A minibinder for a Nocardioides ATP-grasp protein

How do you hold a surface that mixes oily side chains with charges and exposed backbone? Covering the oily parts pays, but every polar group taken out of water needs a new partner. That is the problem at this site on an ATP-grasp domain-containing protein from unclassified Nocardioides.

The target sequence is MSALAALARDERFSWLTPLDRLGGAENKPYQYRRAAAAGVPVPSWIVTTDPDAIPRDGNWVTKPLGPGSFIDGDGNGWIVPTTVADLSEPEIITRVPFILQRQVNATVHARIVTVGQQAWSATLLADELPLDWRLSPAGHHGFTTTPVPENVRELALVASRAVGVGYSAQDWIQDEDGDWWFIDLNPAGQWLFLPEAVATPVTVAIARHIEGRP

We start from a 74-residue minibinder, with three helices and a short final strand: MENIFDKDPDDWEEIVDKKLLELVEDNPDPEEIKSVIVEIAKQANEEAQKNPEIRDKVYKLMQSLMYIIFIVAK

Structure prediction before any mutation:
């Protein structure tokens, strides 16, 4: 987009997330390291090229190192899914730069959007959804206004600060024991598909930051 | 500003890109550029709420603009 290139070079503007932080902020090992160091609960993860370092048991998933979605040259959107890891072939796992992460069985998914020091959340019951709910249209339109607990909302703000972003769309899950886990942070994640009670205040908050009136 | 979502969805990204680029090239007060970006974000939120048949196209436009809408006054 030509306007983005022109605005990125225009020194009269600053950015809610500094542009040089966006690439690092989209890197999952970076997110996990920074968030975990700040006390955010993150499921155990491994990035390795050594097949001998691949766990021999337990339930694990594979994830891309970078963004879990992209737009191709024709304008089509794609999702790089989270999938269950096949631990029987560790040399295949280590050929491609993926994250291996301990699988957490979600009972509830949450999207938490942070804008500056404010955060809003919506939740989605995991019943009958695929492992990666983004693969289901029912997932995108199934979020409700039921919020995450206040301590989870606060931890999402901690995660945003630890990663160093001024805007984030975060994915969290609650497990069968009722514990909440940080799964992903997207510094350019979409918010408009969330319920109006969430999407509208997020839009207002973004507008206030653009205008210098947070 | 005219509501860009009254135009053909296939043209929205080009319309926005041309409008913003022309503003930047005219070197106006930064507040004018920020006002246009704010208006696009507000219109997108309103259109996504009121018209389920086009909301996926609204989302696609806003995904293309996600980095632009995080411009901030300094």

Nothing here has been tested at the bench, and all structures and binding effects come from computation. Mutations are always in the binder, and each design is compared with the baseline, the best design so far.

Swap in D17R and I33V, and we get a much weaker predicted binder. In the binder's first helix, Asp17 hydrogen-bonds to the backbone of target Ser2 and Ala3, while arginine finds no lasting contact. Val33, in the second helix, keeps target Phe13 and adds Leu7. The lost aspartate is the likelier culprit, since a carboxylate suits the free NH groups at the start of a target helix.

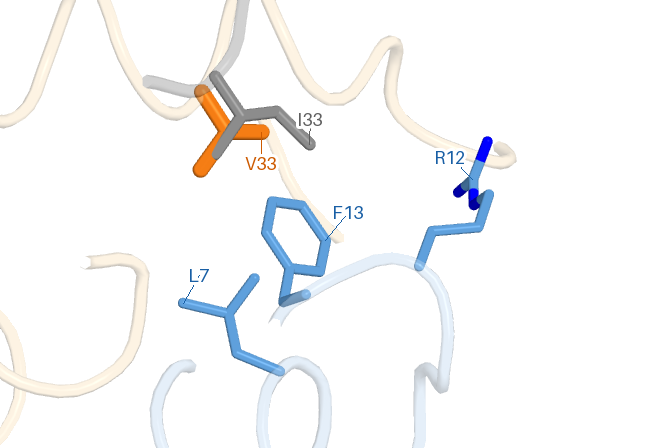
I33V beside target Leu7, Arg12 and Phe13, with the old side chain gray, the new one orange and the target's residues blue. Dashes in these pictures mark polar contacts in a single prediction; the text follows the consensus of the predictions, so the two can differ.

Set against the baseline, V38H with K42Y is predicted to fall far short. In the binder's second helix, Val38 rests on target Ala207, Ile210 and Glu211. Histidine hydrogen-bonds to Glu211 but loses Ile210. Tyr42 lies on target Thr203, Val204 and Ala207, a stretch the lysine hardly reached. Perhaps that extra contact cannot repay disturbing a small, snug hydrophobe.

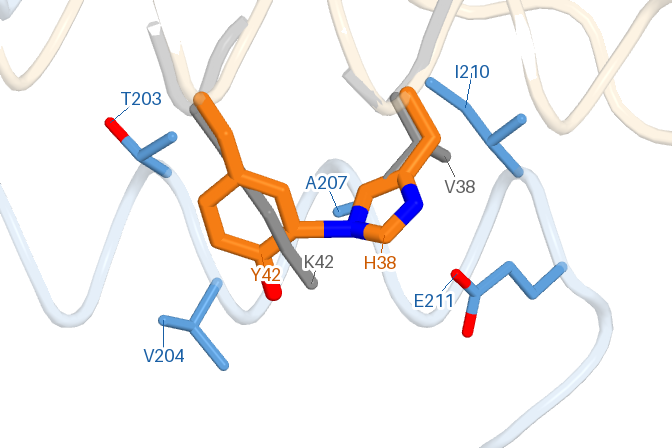
V38H and K42Y with target Thr203, Val204, Ala207, Ile210 and Glu211.

With D17L, I33L and V72L, the affinity appears far lower in the model. Leu17 cannot make the aspartate's hydrogen bonds, while Leu33 keeps target Phe13 and adds Leu7. In the binder's strand, Val72 pairs its backbone with target Ser14. Leucine, which favors strands less, loses that pairing and target Leu16, keeping only Trp15. Either end of the binder could be responsible.

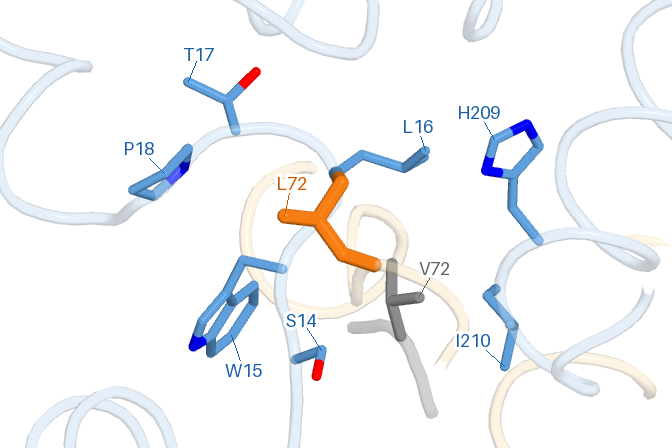
V72L with target Ser14, Trp15, Leu16 and nearby residues.

Under P28S and V72P, predicted binding is worse. The binder's loop at position 28 keeps its backbone hydrogen bond to target Arg12. Pro72 still touches target Trp15, but it has no backbone NH and loses the pairing with Ser14, so suspicion falls on the strand.

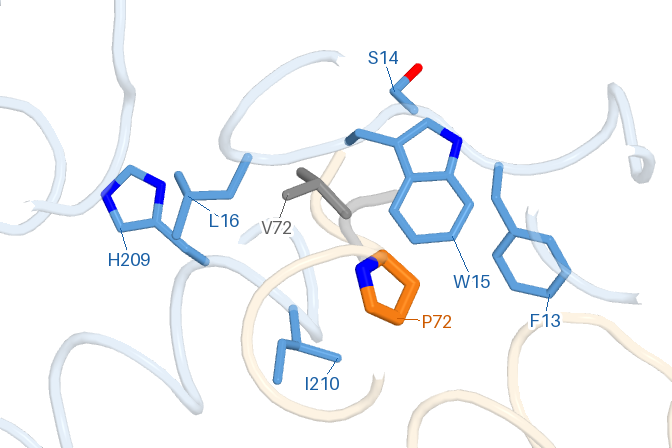
V72P with target Phe13, Ser14, Trp15, Leu16, His209 and Ile210.

K34I and I68M make the binder far poorer in the prediction. Ile34 keeps the lysine's contacts with target Phe13 and Ile210 and adds Glu211, though it removes a positive charge near that acid. In the binder's third helix, Met68 extends from target Met1 and Leu4 to Ala3 and Leu7. Binder Arg55 loses its packing on target His141, and binder Tyr59 its bond to Gln190. The contacts offer no clear explanation.

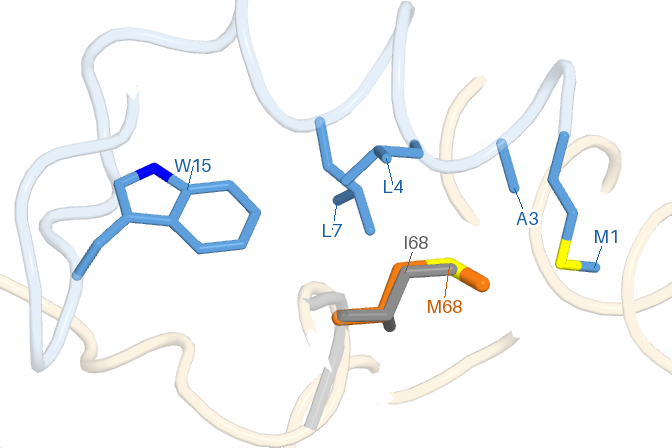
I68M with target Met1, Ala3, Leu4, Leu7 and Trp15.

Here is the binder carrying I37L, Y67Q and F70Y, which is expected to underperform the baseline badly. Leu37 settles onto target Ile210. In the third helix, however, Gln67 keeps only target Leu4, giving up the tyrosine's contacts with Leu22 and Ala188 and its hydrogen bond to Glu26. Tyr70 shifts from target Leu16 toward Ala188 and Trp191. Losing one ring and making another more polar plausibly weakens this hydrophobic cluster.

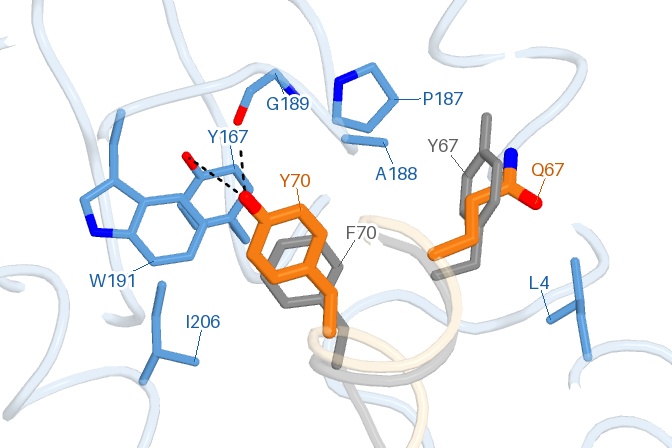
F70Y and Y67Q with target Leu4, Tyr167, Ala188, Trp191 and nearby residues.

Put in D29S and R55V, and the modelled binder ends up much weaker. Loop position 29 only grazes target Arg12, before and after. In the binder's third helix, Arg55 hydrogen-bonds to target His141, whereas valine touches Phe193. Binder Phe70 also loses target Ile206. Valine's poor fit to helices, or the loss of an acid near Arg12, might contribute, but the cause is unresolved.

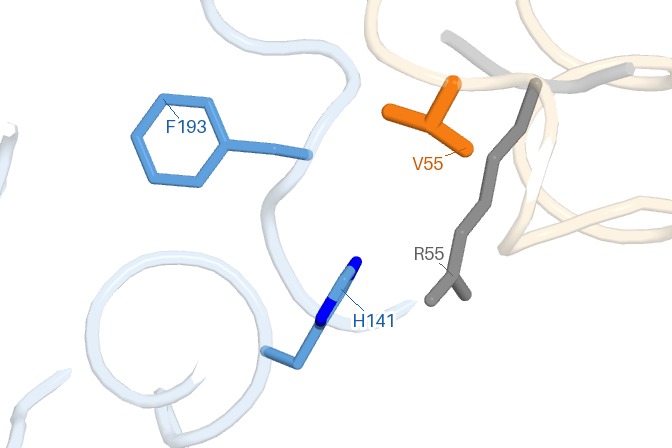
R55V with target His141 and Phe193.

The pair L20F and V72K stands far below the baseline in predicted binding. In the binder's first helix, Leu20 rests on target Ala3, which the larger phenylalanine scarcely meets. Lys72 loses every steady contact, including the pairing with target Ser14. Different replacements for Val72 have now all undone that pairing, suggesting that its compact, branched shape supports the strand.

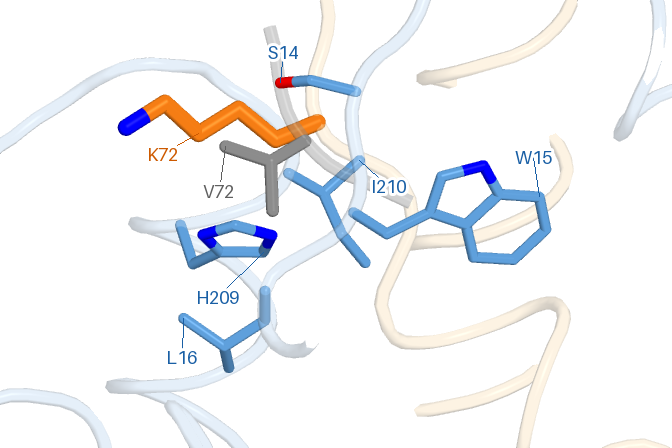
V72K with target Ser14, Trp15, Leu16, His209 and Ile210.

With P28S, Q49R and K60E, the computed affinity comes out higher. Ser28 preserves the backbone bond to target Arg12. In the binder's second helix, Gln49 simply leans on target Glu196. Arginine keeps that contact, brings an opposite charge, and hydrogen-bonds to the backbone of Leu192 and Leu194. Glu60 gives up the lysine's bond to target Gly75. Arg49 is an appealing explanation, but the mutations arrive together, and all three enter the new baseline.

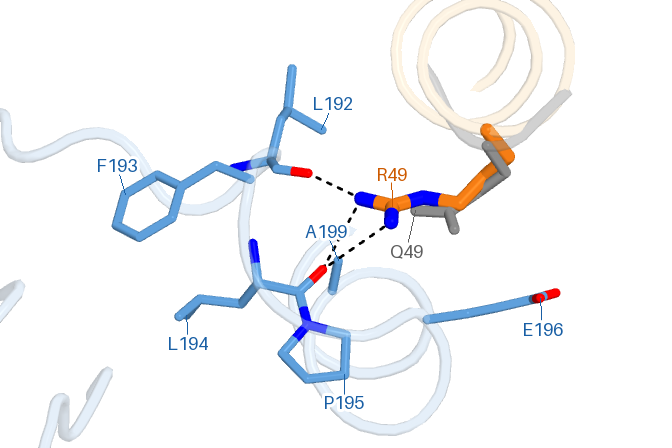
Q49R with target Leu192, Phe193, Leu194, Pro195, Glu196 and Ala199.

Under K34I and Q63L, modelled binding is far worse. Ile34 again adds contact with target Glu211 while removing the charge. In the binder's third helix, Leu63 trades glutamine's hydrogen bond to the backbone of target Ala188 for contact with target Ile71. Both mutations put a hydrophobe where a polar group may be useful.

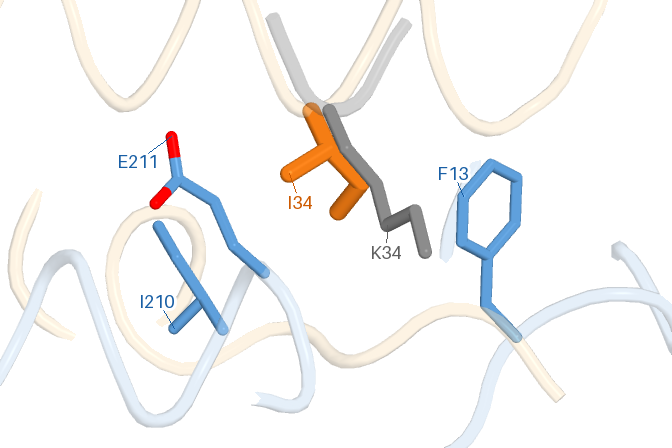
K34I with target Phe13, Ile210 and Glu211.

L21R, R55L and A73F are predicted to make the binder hold less well. Arg21 keeps target Ser2 and Ala3 and bonds to the backbone of Met1, but neighboring binder Asp17 loses its bond to Ser2. Leu55 lets go of target His141 almost entirely. In the strand, Phe73 touches target Phe13, and the backbone bond to Ser14 passes to binder Val72. The new contacts apparently fail to cover the losses.

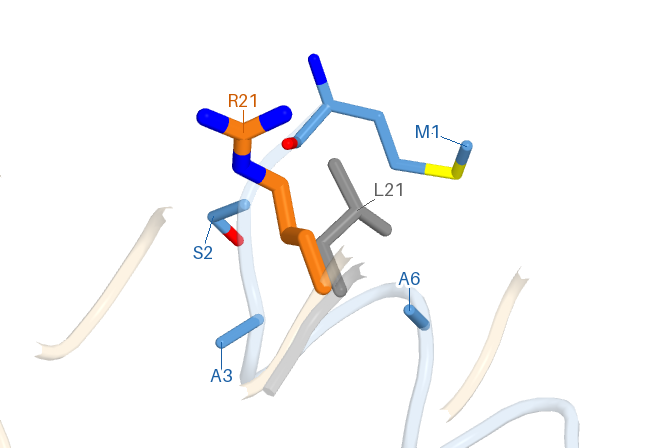
L21R with target Met1, Ser2, Ala3 and Ala6.

Next is the binder carrying I68L and I69L, which is predicted to outperform the baseline. Both sit in the third helix. Leu68 keeps target Met1 and Leu4 but leaves Ala3 and Leu7, and Leu69 keeps Trp191 but leaves Ile206. Meanwhile binder Ile33 and Ile71 gain target Leu7, and binder Phe70 gains Leu22. Leucine suits helices better than isoleucine and may let these neighbors settle. Both mutations join the baseline.

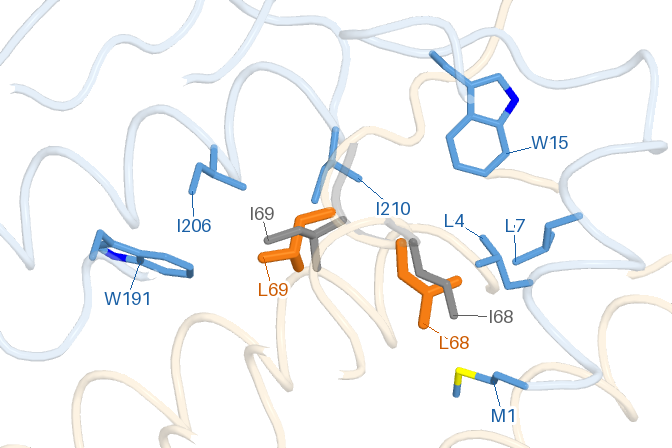
I68L and I69L with target Met1, Leu4, Leu7, Trp191 and nearby residues.

Swap in K42L and Y59I, and predicted binding stays about level with the baseline. Position 42 remains at the fringe of target Thr203 and Ala207. In the third helix, Ile59 keeps the tyrosine's contacts with target Leu192 and Phe193 and touches Gln190 instead of hydrogen-bonding to it. Binder Arg55 loses target His141, so that bond looks dispensable. The baseline stays.

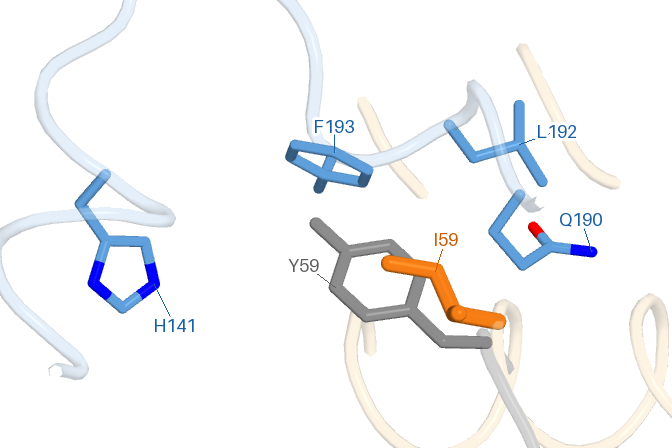
Y59I with target His141, Gln190, Leu192 and Phe193.

Measured against the baseline in the model, L21V with F70E trails by a wide margin. The shorter Val21 slips back from target Ser2 and Ala3, and binder Asp17 loses its bond to Ser2. Glu70 keeps the backbone pairing with target Leu16 and hydrogen-bonds to Thr17, but abandons Leu22 and Ala188. Placing a charge in this oily pocket probably costs more than those bonds return.

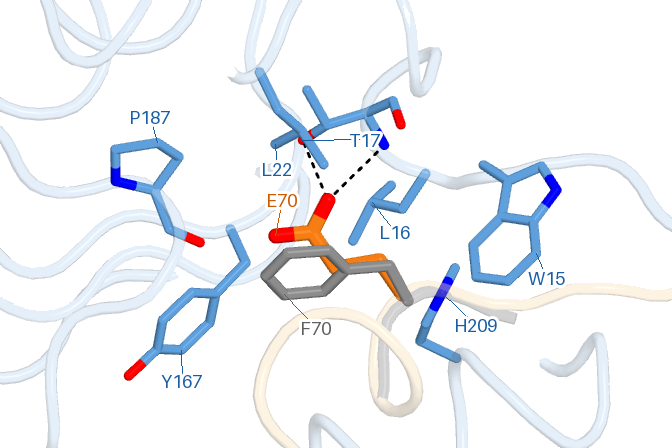
F70E with target Leu16, Thr17, Leu22, Tyr167 and nearby residues.

With E13P, D29F and R49L, the predicted affinity seems far lower, though the model cannot place this design reliably. Beforehand, binder Glu13 and Asp29 only skim target Met1 and Arg12, and Arg49 bonds to the backbone of target Leu192 and Leu194. Leucine cannot make those bonds, and proline may disrupt the first helix, but we have no trustworthy contacts to judge by.

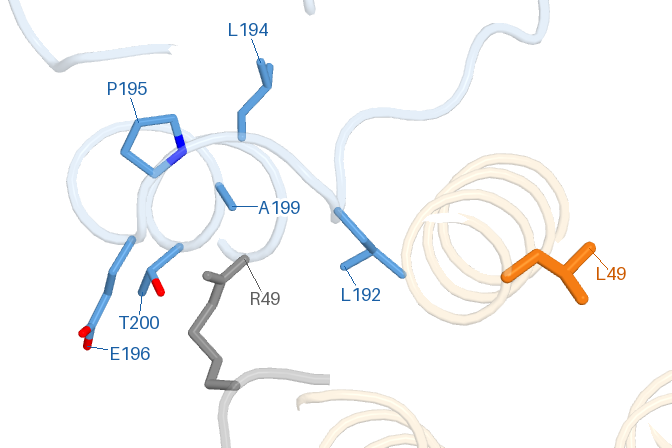
R49L, laid onto the earlier design's pose, with target Leu192, Leu194, Glu196 and nearby residues.

Under N27Q, A44F and K74I, binding is expected to be far worse. In the binder's loop, the longer Gln27 loses asparagine's hydrogen bond to target Arg12. Phe44, in the second helix, gains contact with target Leu192. At the binder's tip, Ile74 stays against target Arg12 and Phe13 but loses the bonds to the backbone of Glu11 and Arg12. Added bulk seems a poor exchange for these polar links.

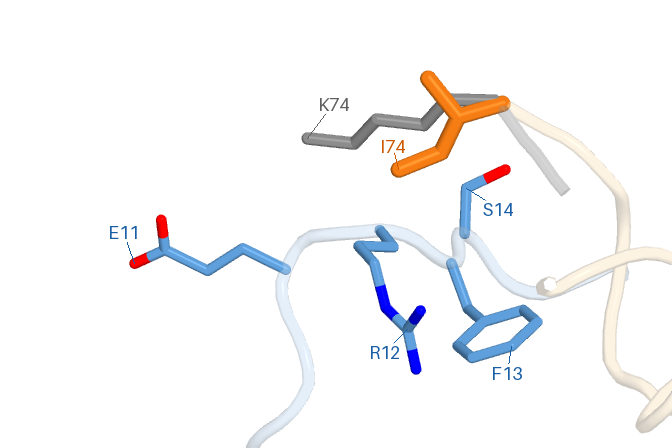
K74I with target Glu11, Arg12, Phe13 and Ser14.

R49F, Y59I and L69I make little difference to predicted binding. Phe49 replaces arginine's hydrogen bonds with a ring lying on target Pro195, Glu196 and Ala199, so position 49 apparently has more than one solution. Ile59 again covers target Leu192 and Phe193, and Ile69 regains Ile206. Gains and losses could be cancelling, and the baseline is unchanged.

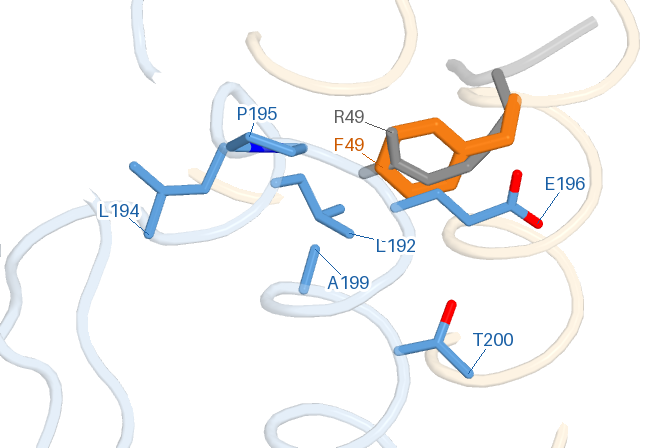
R49F with target Pro195, Glu196, Ala199 and nearby residues.

Here we have the binder carrying R55Y and Y59E, which roughly matches the baseline in the prediction. Glu59 leaves target Leu192 and Phe193 and touches only Gln190. Tyr55 gives up target His141, takes over that hydrophobic pair and bonds to the backbone of Phe193. The ring has in effect moved one helical turn, which may explain the tie. We keep the baseline.

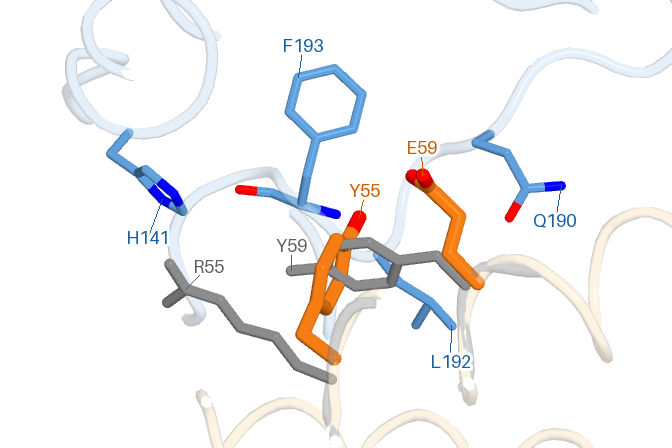
Y59E and R55Y with target His141, Gln190, Leu192 and Phe193.

The best design overall carries P28S, Q49R, K60E, I68L and I69L. It is predicted to bind far better than the start, with a confidently modelled interface: MENIFDKDPDDWEEIVDKKLLELVEDNSDPEEIKSVIVEIAKQANEEARKNPEIRDKVYELMQSLMYLLFIVAK

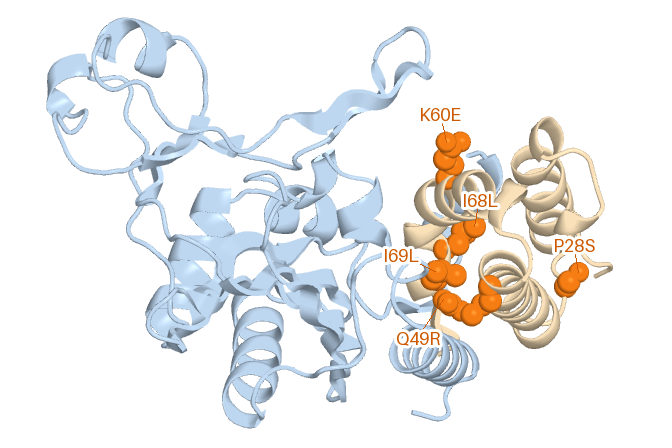
The final complex, with the target pale blue, the binder pale orange and the side chains that differ from the start as orange spheres.

So what does this target want? No mutation was tried alone, so we are reading patterns. The predictions favor a hydrophobic third helix in the binder: Tyr67 and Phe70 against target Leu22 and Ala188, Leu68 on target Met1 and Leu4, and leucine or isoleucine at 69 on target Trp191. They favor compact valines in the binder too, at 38 against target Ile210 and at 72, where the strand pairs with target Ser14.

Around that core, they favor keeping the binder's polar residues: Asp17 at the start of the target's first helix, Asn27 and Lys74 by target Arg12, Gln63 at target Ala188, and Lys34. There is more freedom near target Leu192 and Phe193, where binder position 49 can take arginine or phenylalanine, and a hydrophobic cover can come from 55 or 59. The changes to avoid, by these predictions, are a charge at binder position 70, anything that unpairs the strand, and trading a well-placed polar anchor for mere bulk.